# Fitting a minibinder to a YlbF family regulator

The surface this binder covers on its target, a bacterial YlbF family regulator, is almost entirely helical. Hydrophobic and aromatic target side chains run across it, from I54 and I50 through F43, L72 and Y76 to I40, L80 and M85. Charged residues, including R47, D69, K73 and K92, lie among them.

Target sequence: MDIIKMAREMGKEIQKSEIYANLNAAKKNNDEDEQLQDLIGQFNLKRIAINNQINDNQKHDEDEMRKLDSELKEIYNKILTNENMAAYNDAKNAMDDLMNQVSTILMHSVNGADPETCPSKQESGCSGSCSSCSGCH

The starting design is a 79-residue minibinder that draws on all four of its helices to meet this surface.

Starting sequence: MSAFEIMPEVFSDEGVERAEKRVEDPDGVNFDDLSPSEKVAFGLRLFRRKPGNLTPEQREQVKEGYALFNELWDAILNL

Predicted complex (target, then binder):
Amino acid sequence: MDIIKMAREMGKEIQKSEIYANLNAAKKNNDEDEQLQDLIGQFNLKRIAINNQINDNQKHDEDEMRKLDSELKEIYNKILTNENMAAYNDAKNAMDDLMNQVSTILMHSVNGADPETCPSKQESGCSGSCSSCSGCH
Amino acid sequence: MSAFEIMPEVFSDEGVERAEKRVEDPDGVNFDDLSPSEKVAFGLRLFRRKPGNLTPEQREQVKEGYALFNELWDAILNL
């Protein structure tokens, strides 16, 4: 099948791309970042502590709950600003964008557009036009 | 929407302030009309009250908000 063979070749080209290399490097850097993994562990322990009290009126302590909520915020902000976590998010967004562009070209091609000239990005919604929405006026 | 885009509503100063106002009158809140991030923020702030001081509906809202919070966090971790 020529179409399936072309898809397999595209998969090989994706694996050669800088986007793919960056994503894999960012995943590895996240896994090897011991401070980040420790913060994630701490966050998960706070989630467990909250869960243990959420259904138990006798164990529930409103002062402790406020402290846990504040600690979650503090730990989350450290995770959010971690350099390796930020790099991973950027790499994932770049890969998602590539895959969306491929999917958009294929979608237009199935609908009869010229694959050479059709858009590679989704168009904006109905900005005053009624022809592109279901029942749009 | 990525979990990174939802969590600022939950943990930013502005998002926390909006959720705190909602939990001051939880009976006045239409939970089903809240966005996913607003549901999480509301549930986490309402959860600080003892379960015995919540209505059955409010206890369900806390559970739903916290379940969604955990789902979003797991999405971050499994990237």

All structures and binding changes here are a model's predictions, not observations. Each variant is built on the baseline, the best design so far, and compared with it. Changes always refer to binder residues.

## L77F

Predicted affinity rises with L77F. The leucine, late in the binder's fourth helix, touches only target I40. Phenylalanine keeps that contact and reaches target M85, while its backbone hydrogen-bonds to target Y88. The larger ring probably fills this hydrophobic patch more completely. F77 enters the baseline.

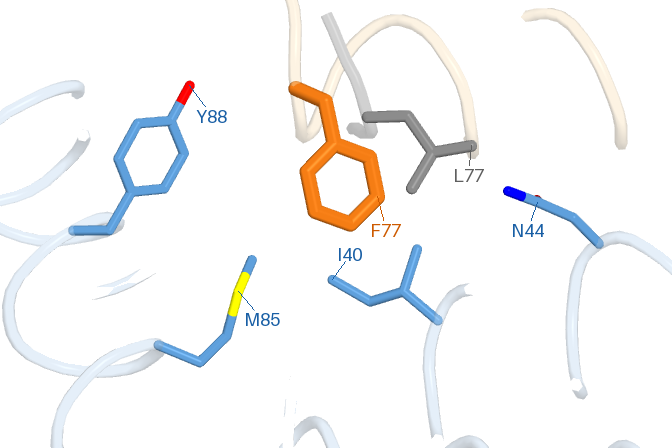
L77F beside target I40, N44, M85 and Y88, with the old side chain in gray, the new one in orange and target residues in blue. Here and below, any dashes link polar atoms that lie close in one sampled model; a bond that most other predictions lack is treated as absent in the text.

## M7L and P8S

Together, M7L and P8S are computed to be favorable. Both sit in the first helix, where leucine takes over methionine's contact with target Y76. The proline has no lasting contact, but serine hydrogen-bonds to Y76 through both side chain and backbone.

Unlike proline, serine has a backbone NH and a hydroxyl to offer, which may explain the gain, though neither change is tested alone. Both are kept.

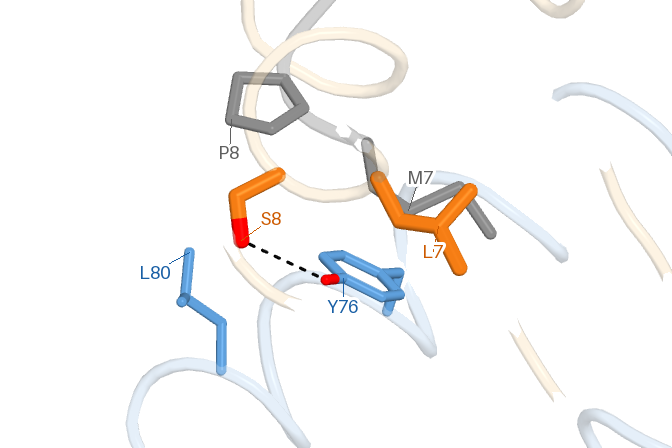
P8S and M7L with target Y76 and L80.

## V16I, F69L and N70W

With V16I, F69L and N70W, the modelled interaction gets stronger. In the second helix, isoleucine rests against target K73 as valine does. In the fourth, leucine gives up phenylalanine's contacts with target F43 and R47 and only grazes L72. Next door, tryptophan replaces asparagine's hydrogen bond to target R47 with one to N51, and lies against target F43, R47, I50 and N51.

The broad indole seems to take over surface that the phenylalanine vacates, but the credit belongs to the set. All three changes carry forward.

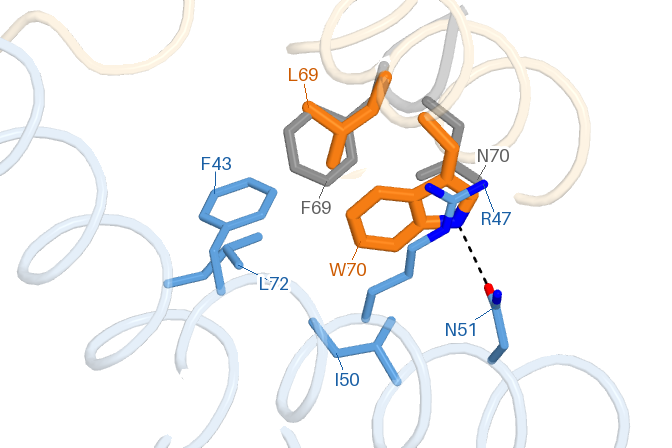
N70W and F69L among target F43, R47, I50, N51 and L72.

## W73A

Predicted affinity falls sharply with W73A. This fourth-helix tryptophan spans target I40, F43, Y76 and I79 and hydrogen-bonds to N44. Alanine retains only F43. Binder W70 and F77 pick up nearby contacts, but apparently cannot make up for the missing ring system. The baseline keeps W73.

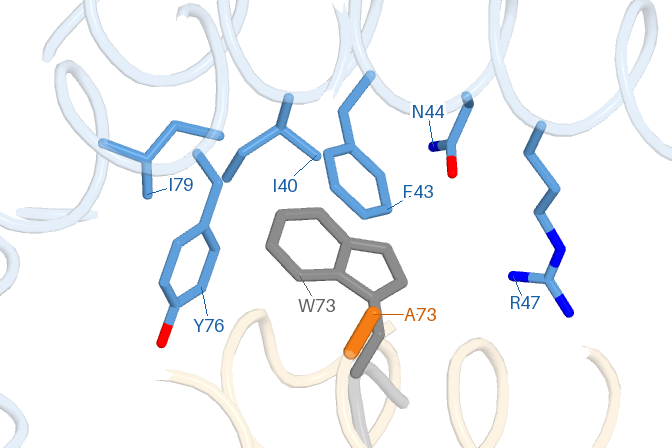
W73A with target I40, F43, N44, R47, Y76 and I79.

## L7N and Y66L

The variant carrying L7N and Y66L scores far below the baseline. In the fourth helix, leucine touches the same target residues as tyrosine, I50 and I54. In the first, asparagine still meets target Y76 and adds L80, but the binder shifts on the target, and binder F4 loses its hold on both residues.

A polar amide may sit poorly on this hydrophobic patch, although the smaller residue at 66 could also contribute. Neither change is kept.

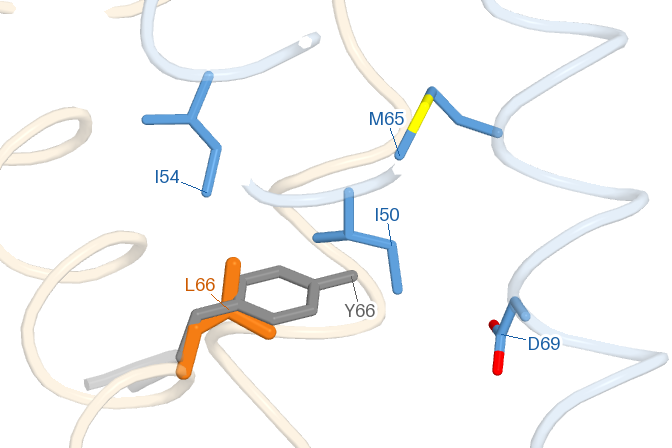
Y66L near target I50, I54, M65 and D69.

## G52D, R59F and W73L

Combining G52D, R59F and W73L makes the modelled interaction much weaker. The loop glycine hardly reaches target H60, and aspartate meets target K59 instead. In the fourth helix, phenylalanine trades arginine's hydrogen bond to the backbone of target I54 for nonpolar contact with that residue. Leucine at 73 holds target F43 and Y76 but loses I40, I79 and the N44 bond.

Given the alanine result, losing tryptophan is a likely cause, though the other changes may share the blame. The baseline stands.

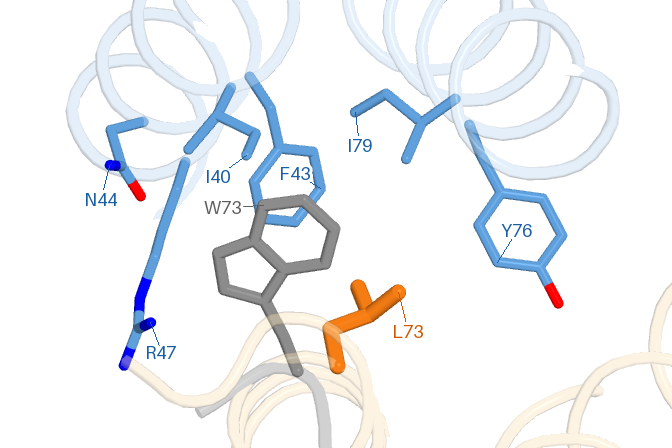
W73L with target I40, F43, N44, R47, Y76 and I79.

## L79Q

L79Q leaves predicted affinity essentially unchanged. The binder's last residue moves from target L23 and K92 to K27. A polar side chain serves about as well as a hydrophobic one, suggesting that this end of the chain contributes little specific packing. Leucine stays.

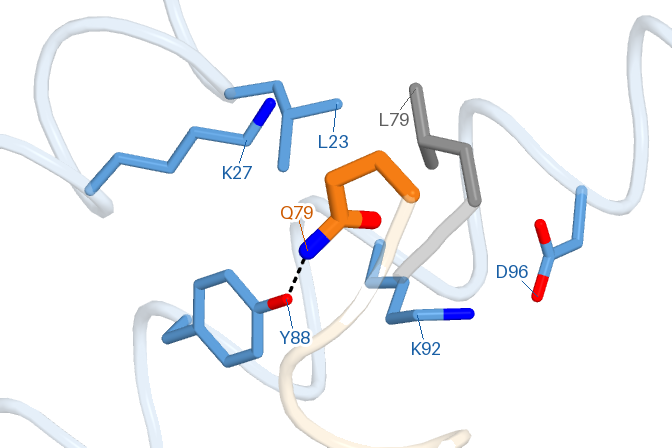
L79Q near target L23, K27, Y88, K92 and D96.

## F11N, F77W and N78L

Predicted affinity decreases steeply with F11N, F77W and N78L. The first-helix phenylalanine lies across target L72, K73 and Y76. Asparagine keeps only Y76 and adds a hydrogen bond to target N77, while binder F4 and S8 lose backbone bonds to Y76. Tryptophan at 77 adds target Y88 to its I40 and M85 contacts, and loop position 78 keeps its backbone bond to target K92.

The contacts point to a loosened first helix, but the effects cannot be separated. All three changes are dropped.

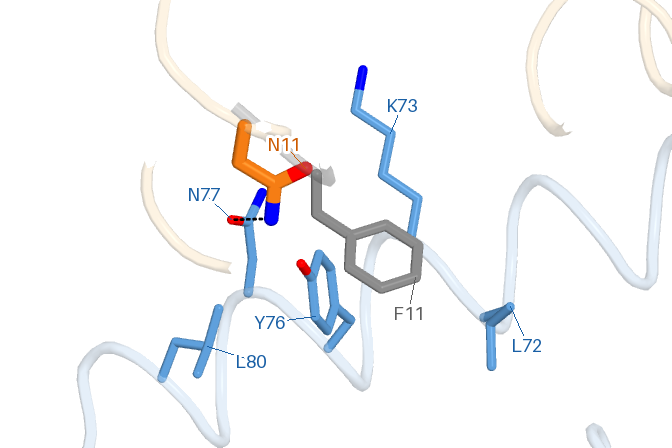
F11N with target L72, K73, Y76, N77 and L80.

## P51A

P51A scores about level with the baseline. In the loop after the third helix, proline touches target H60 and E62 and makes a backbone hydrogen bond to H60. Alanine meets target M65 instead, so the loop seems able to settle in more than one way. Proline remains.

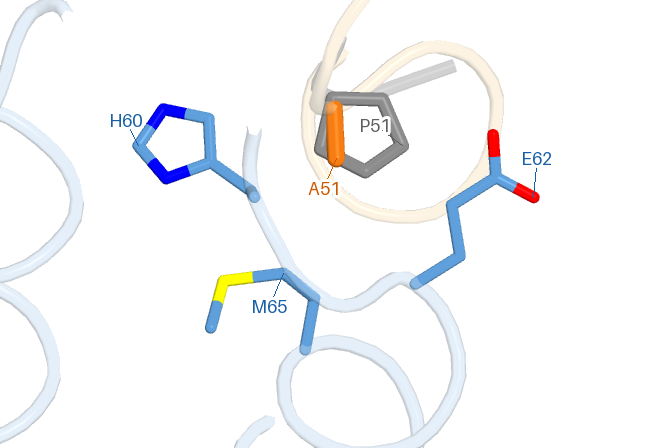
P51A beside target H60, E62 and M65.

## W73Y and D74W

The pairing of W73Y and D74W is computed to be strongly unfavorable. Tyrosine, like leucine, reaches target F43 and Y76 but not I40 or I79, and the N44 hydrogen bond disappears. Tryptophan at 74 touches target N44 at the expense of aspartate's salt bridge with target R47.

A single aromatic ring may be too small at 73, though the lost salt bridge could matter too. Neither change is adopted.

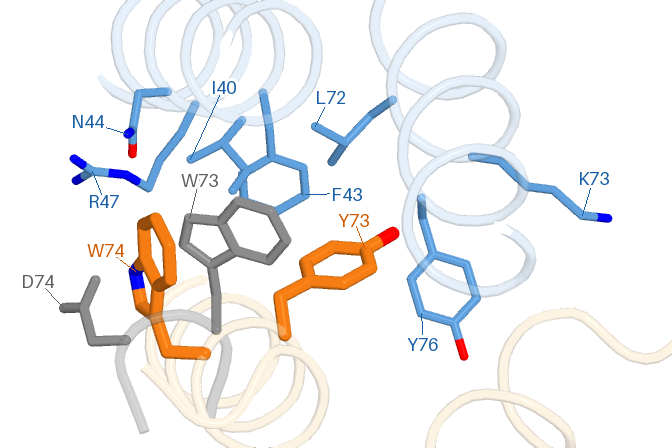
W73Y and D74W among target I40, F43, N44, R47, L72, K73 and Y76.

## I76F

I76F brings a large fall in predicted affinity. This fourth-helix isoleucine meets the target through a backbone hydrogen bond to Y88. Phenylalanine loses that bond but contacts target M85, Y88, N89 and K92. Meanwhile, binder F4 loses target Y76 and M85, and binder W73 also loses Y76.

The new ring probably crowds out better interactions, so a side chain that touches more of the target can still hurt. Isoleucine is retained.

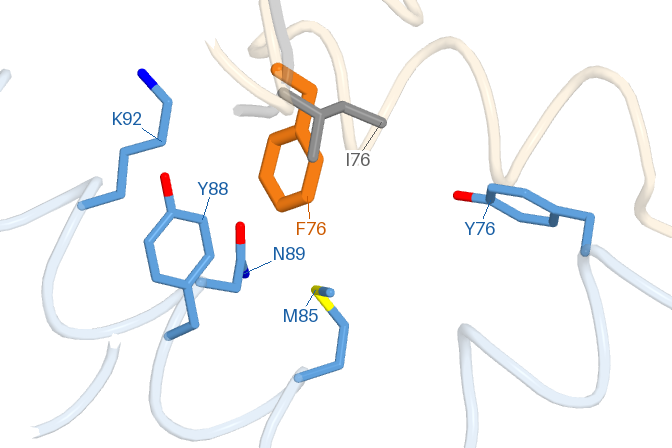
I76F with target Y76, M85, Y88, N89 and K92.

## F47Y, W73R and L79H

The modelled interaction gets far weaker with F47Y, W73R and L79H. In the third helix, tyrosine keeps phenylalanine's contacts with target I54 and M65, exchanges Q53 for I50, and meets H60 through a backbone hydrogen bond. The terminal histidine leaves target L23 and K92 for K27 and a hydrogen bond to D31. Arginine at 73 preserves the bond to target N44 and the F43 contact, but loses I40, Y76 and I79.

Although the changes are not isolated, this suggests that the N44 bond cannot substitute for tryptophan's hydrophobic reach. The baseline is unchanged.

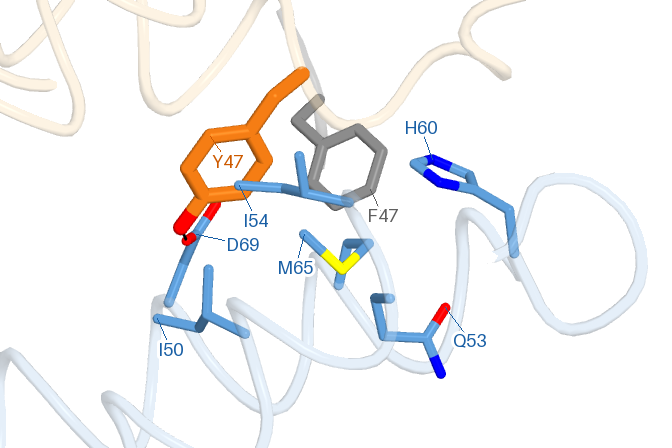
F47Y among target I50, Q53, I54, H60, M65 and D69.

## L7E

With L7E, predicted affinity decreases greatly. Leucine leans against target Y76, whereas glutamate finds no steady partner. Binder F4 also loses target Y76 and L80, just as in the variant with asparagine here. A nonpolar residue at 7 appears to help seat the first helix, and leucine is kept.

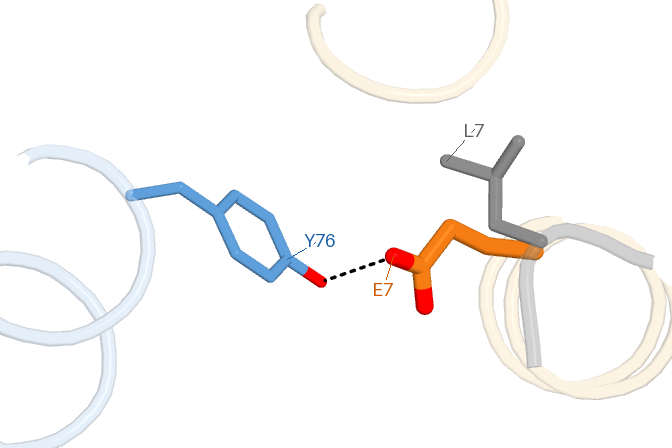
L7E near target Y76, with the old binder laid onto the new pose.

## D13E

D13E is computed to be roughly neutral. Both acids form a salt bridge from the second helix to target K73, whose flexible side chain can presumably accommodate the extra length. The baseline keeps aspartate.

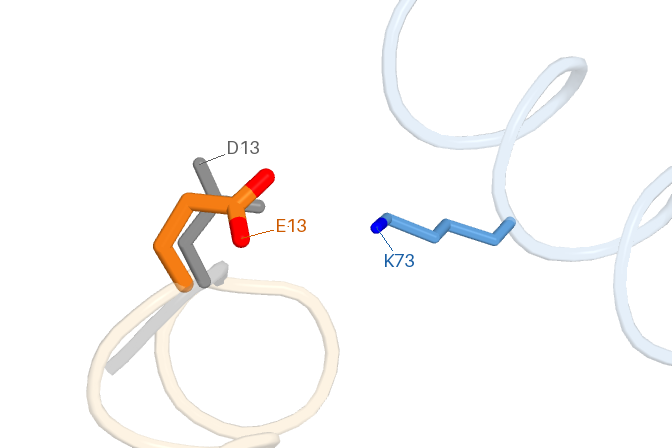
D13E beside target K73.

## F11Y and R45H

Predicted affinity falls when F11Y is paired with R45H. Tyrosine keeps target K73 and Y76 but loses L72. In the third helix, histidine makes no stable contact where arginine forms a salt bridge with target D69. The bridge from binder D13 to target K73 also goes.

Either poorer packing or the lost charge pairs could be responsible. Both changes are set aside.

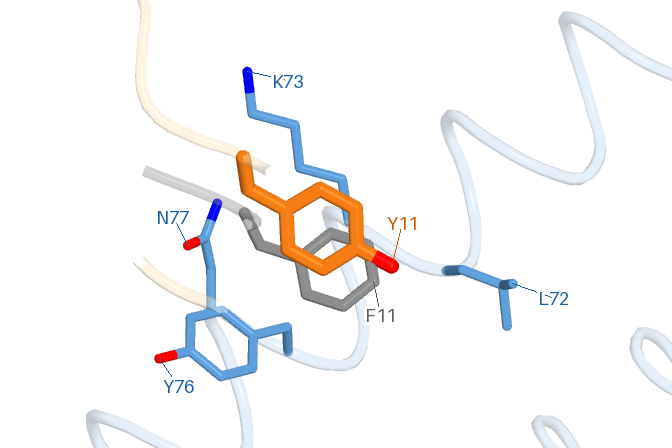
F11Y with target L72, K73, Y76 and N77.

## F11L and A75N

The variant with F11L and A75N scores below the baseline. Leucine holds target Y76 but loses L72 and K73. In the fourth helix, alanine only brushes target K92, while the asparagine's backbone hydrogen-bonds to it.

Every replacement at 11 loses L72, hinting that phenylalanine fits best, although each comes with other changes. Neither change is kept.

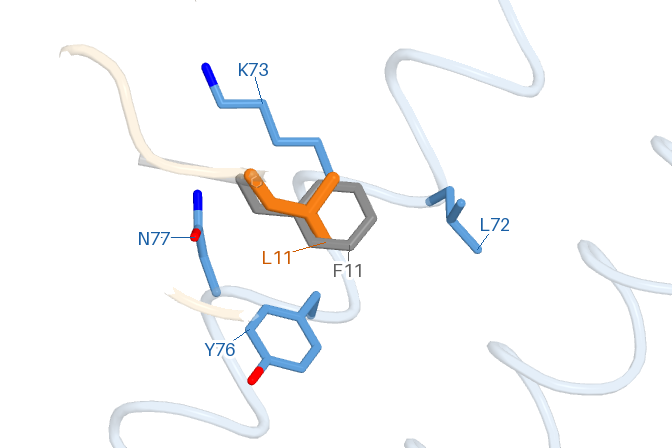
F11L with target L72, K73, Y76 and N77.

## The resulting design

The best design overall carries M7L, P8S, V16I, F69L, N70W and L77F. It scores far above the starting design, with a confidently predicted interface.

Final sequence: MSAFEILSEVFSDEGIERAEKRVEDPDGVNFDDLSPSEKVAFGLRLFRRKPGNLTPEQREQVKEGYALLWELWDAIFNL

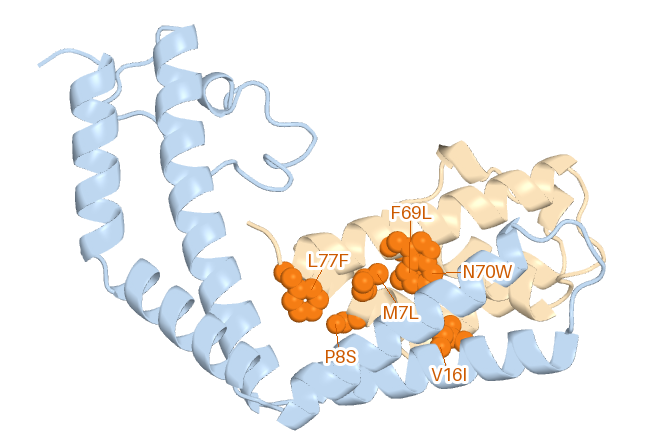
The whole final complex, with the target in pale blue, the binder in pale orange and side chains that differ from the start as orange spheres.

## What this target wants

The predictions favor large aromatics along the binder's fourth helix. The clearest case is W73, which spans target I40, F43, Y76 and I79. Beside it, F77 covers target I40 and M85, and W70, introduced alongside L69 and I16, covers target F43 through N51.

They also favor a first helix seated around target Y76, with F4, nonpolar L7, hydrogen-bonding S8 and aromatic F11. The preferred design keeps salt bridges from binder R45 and R48 to target D69, from D74 to target R47, and from position 13, where either acid serves, to target K73.

Binder positions 51 and 79 tolerate the substitutions tested alone. The predictions argue against replacing W73, putting polar or charged residues at 7, or adding a bulky ring at 76. Swapping out F11 also looks risky, though that evidence comes only from combined changes.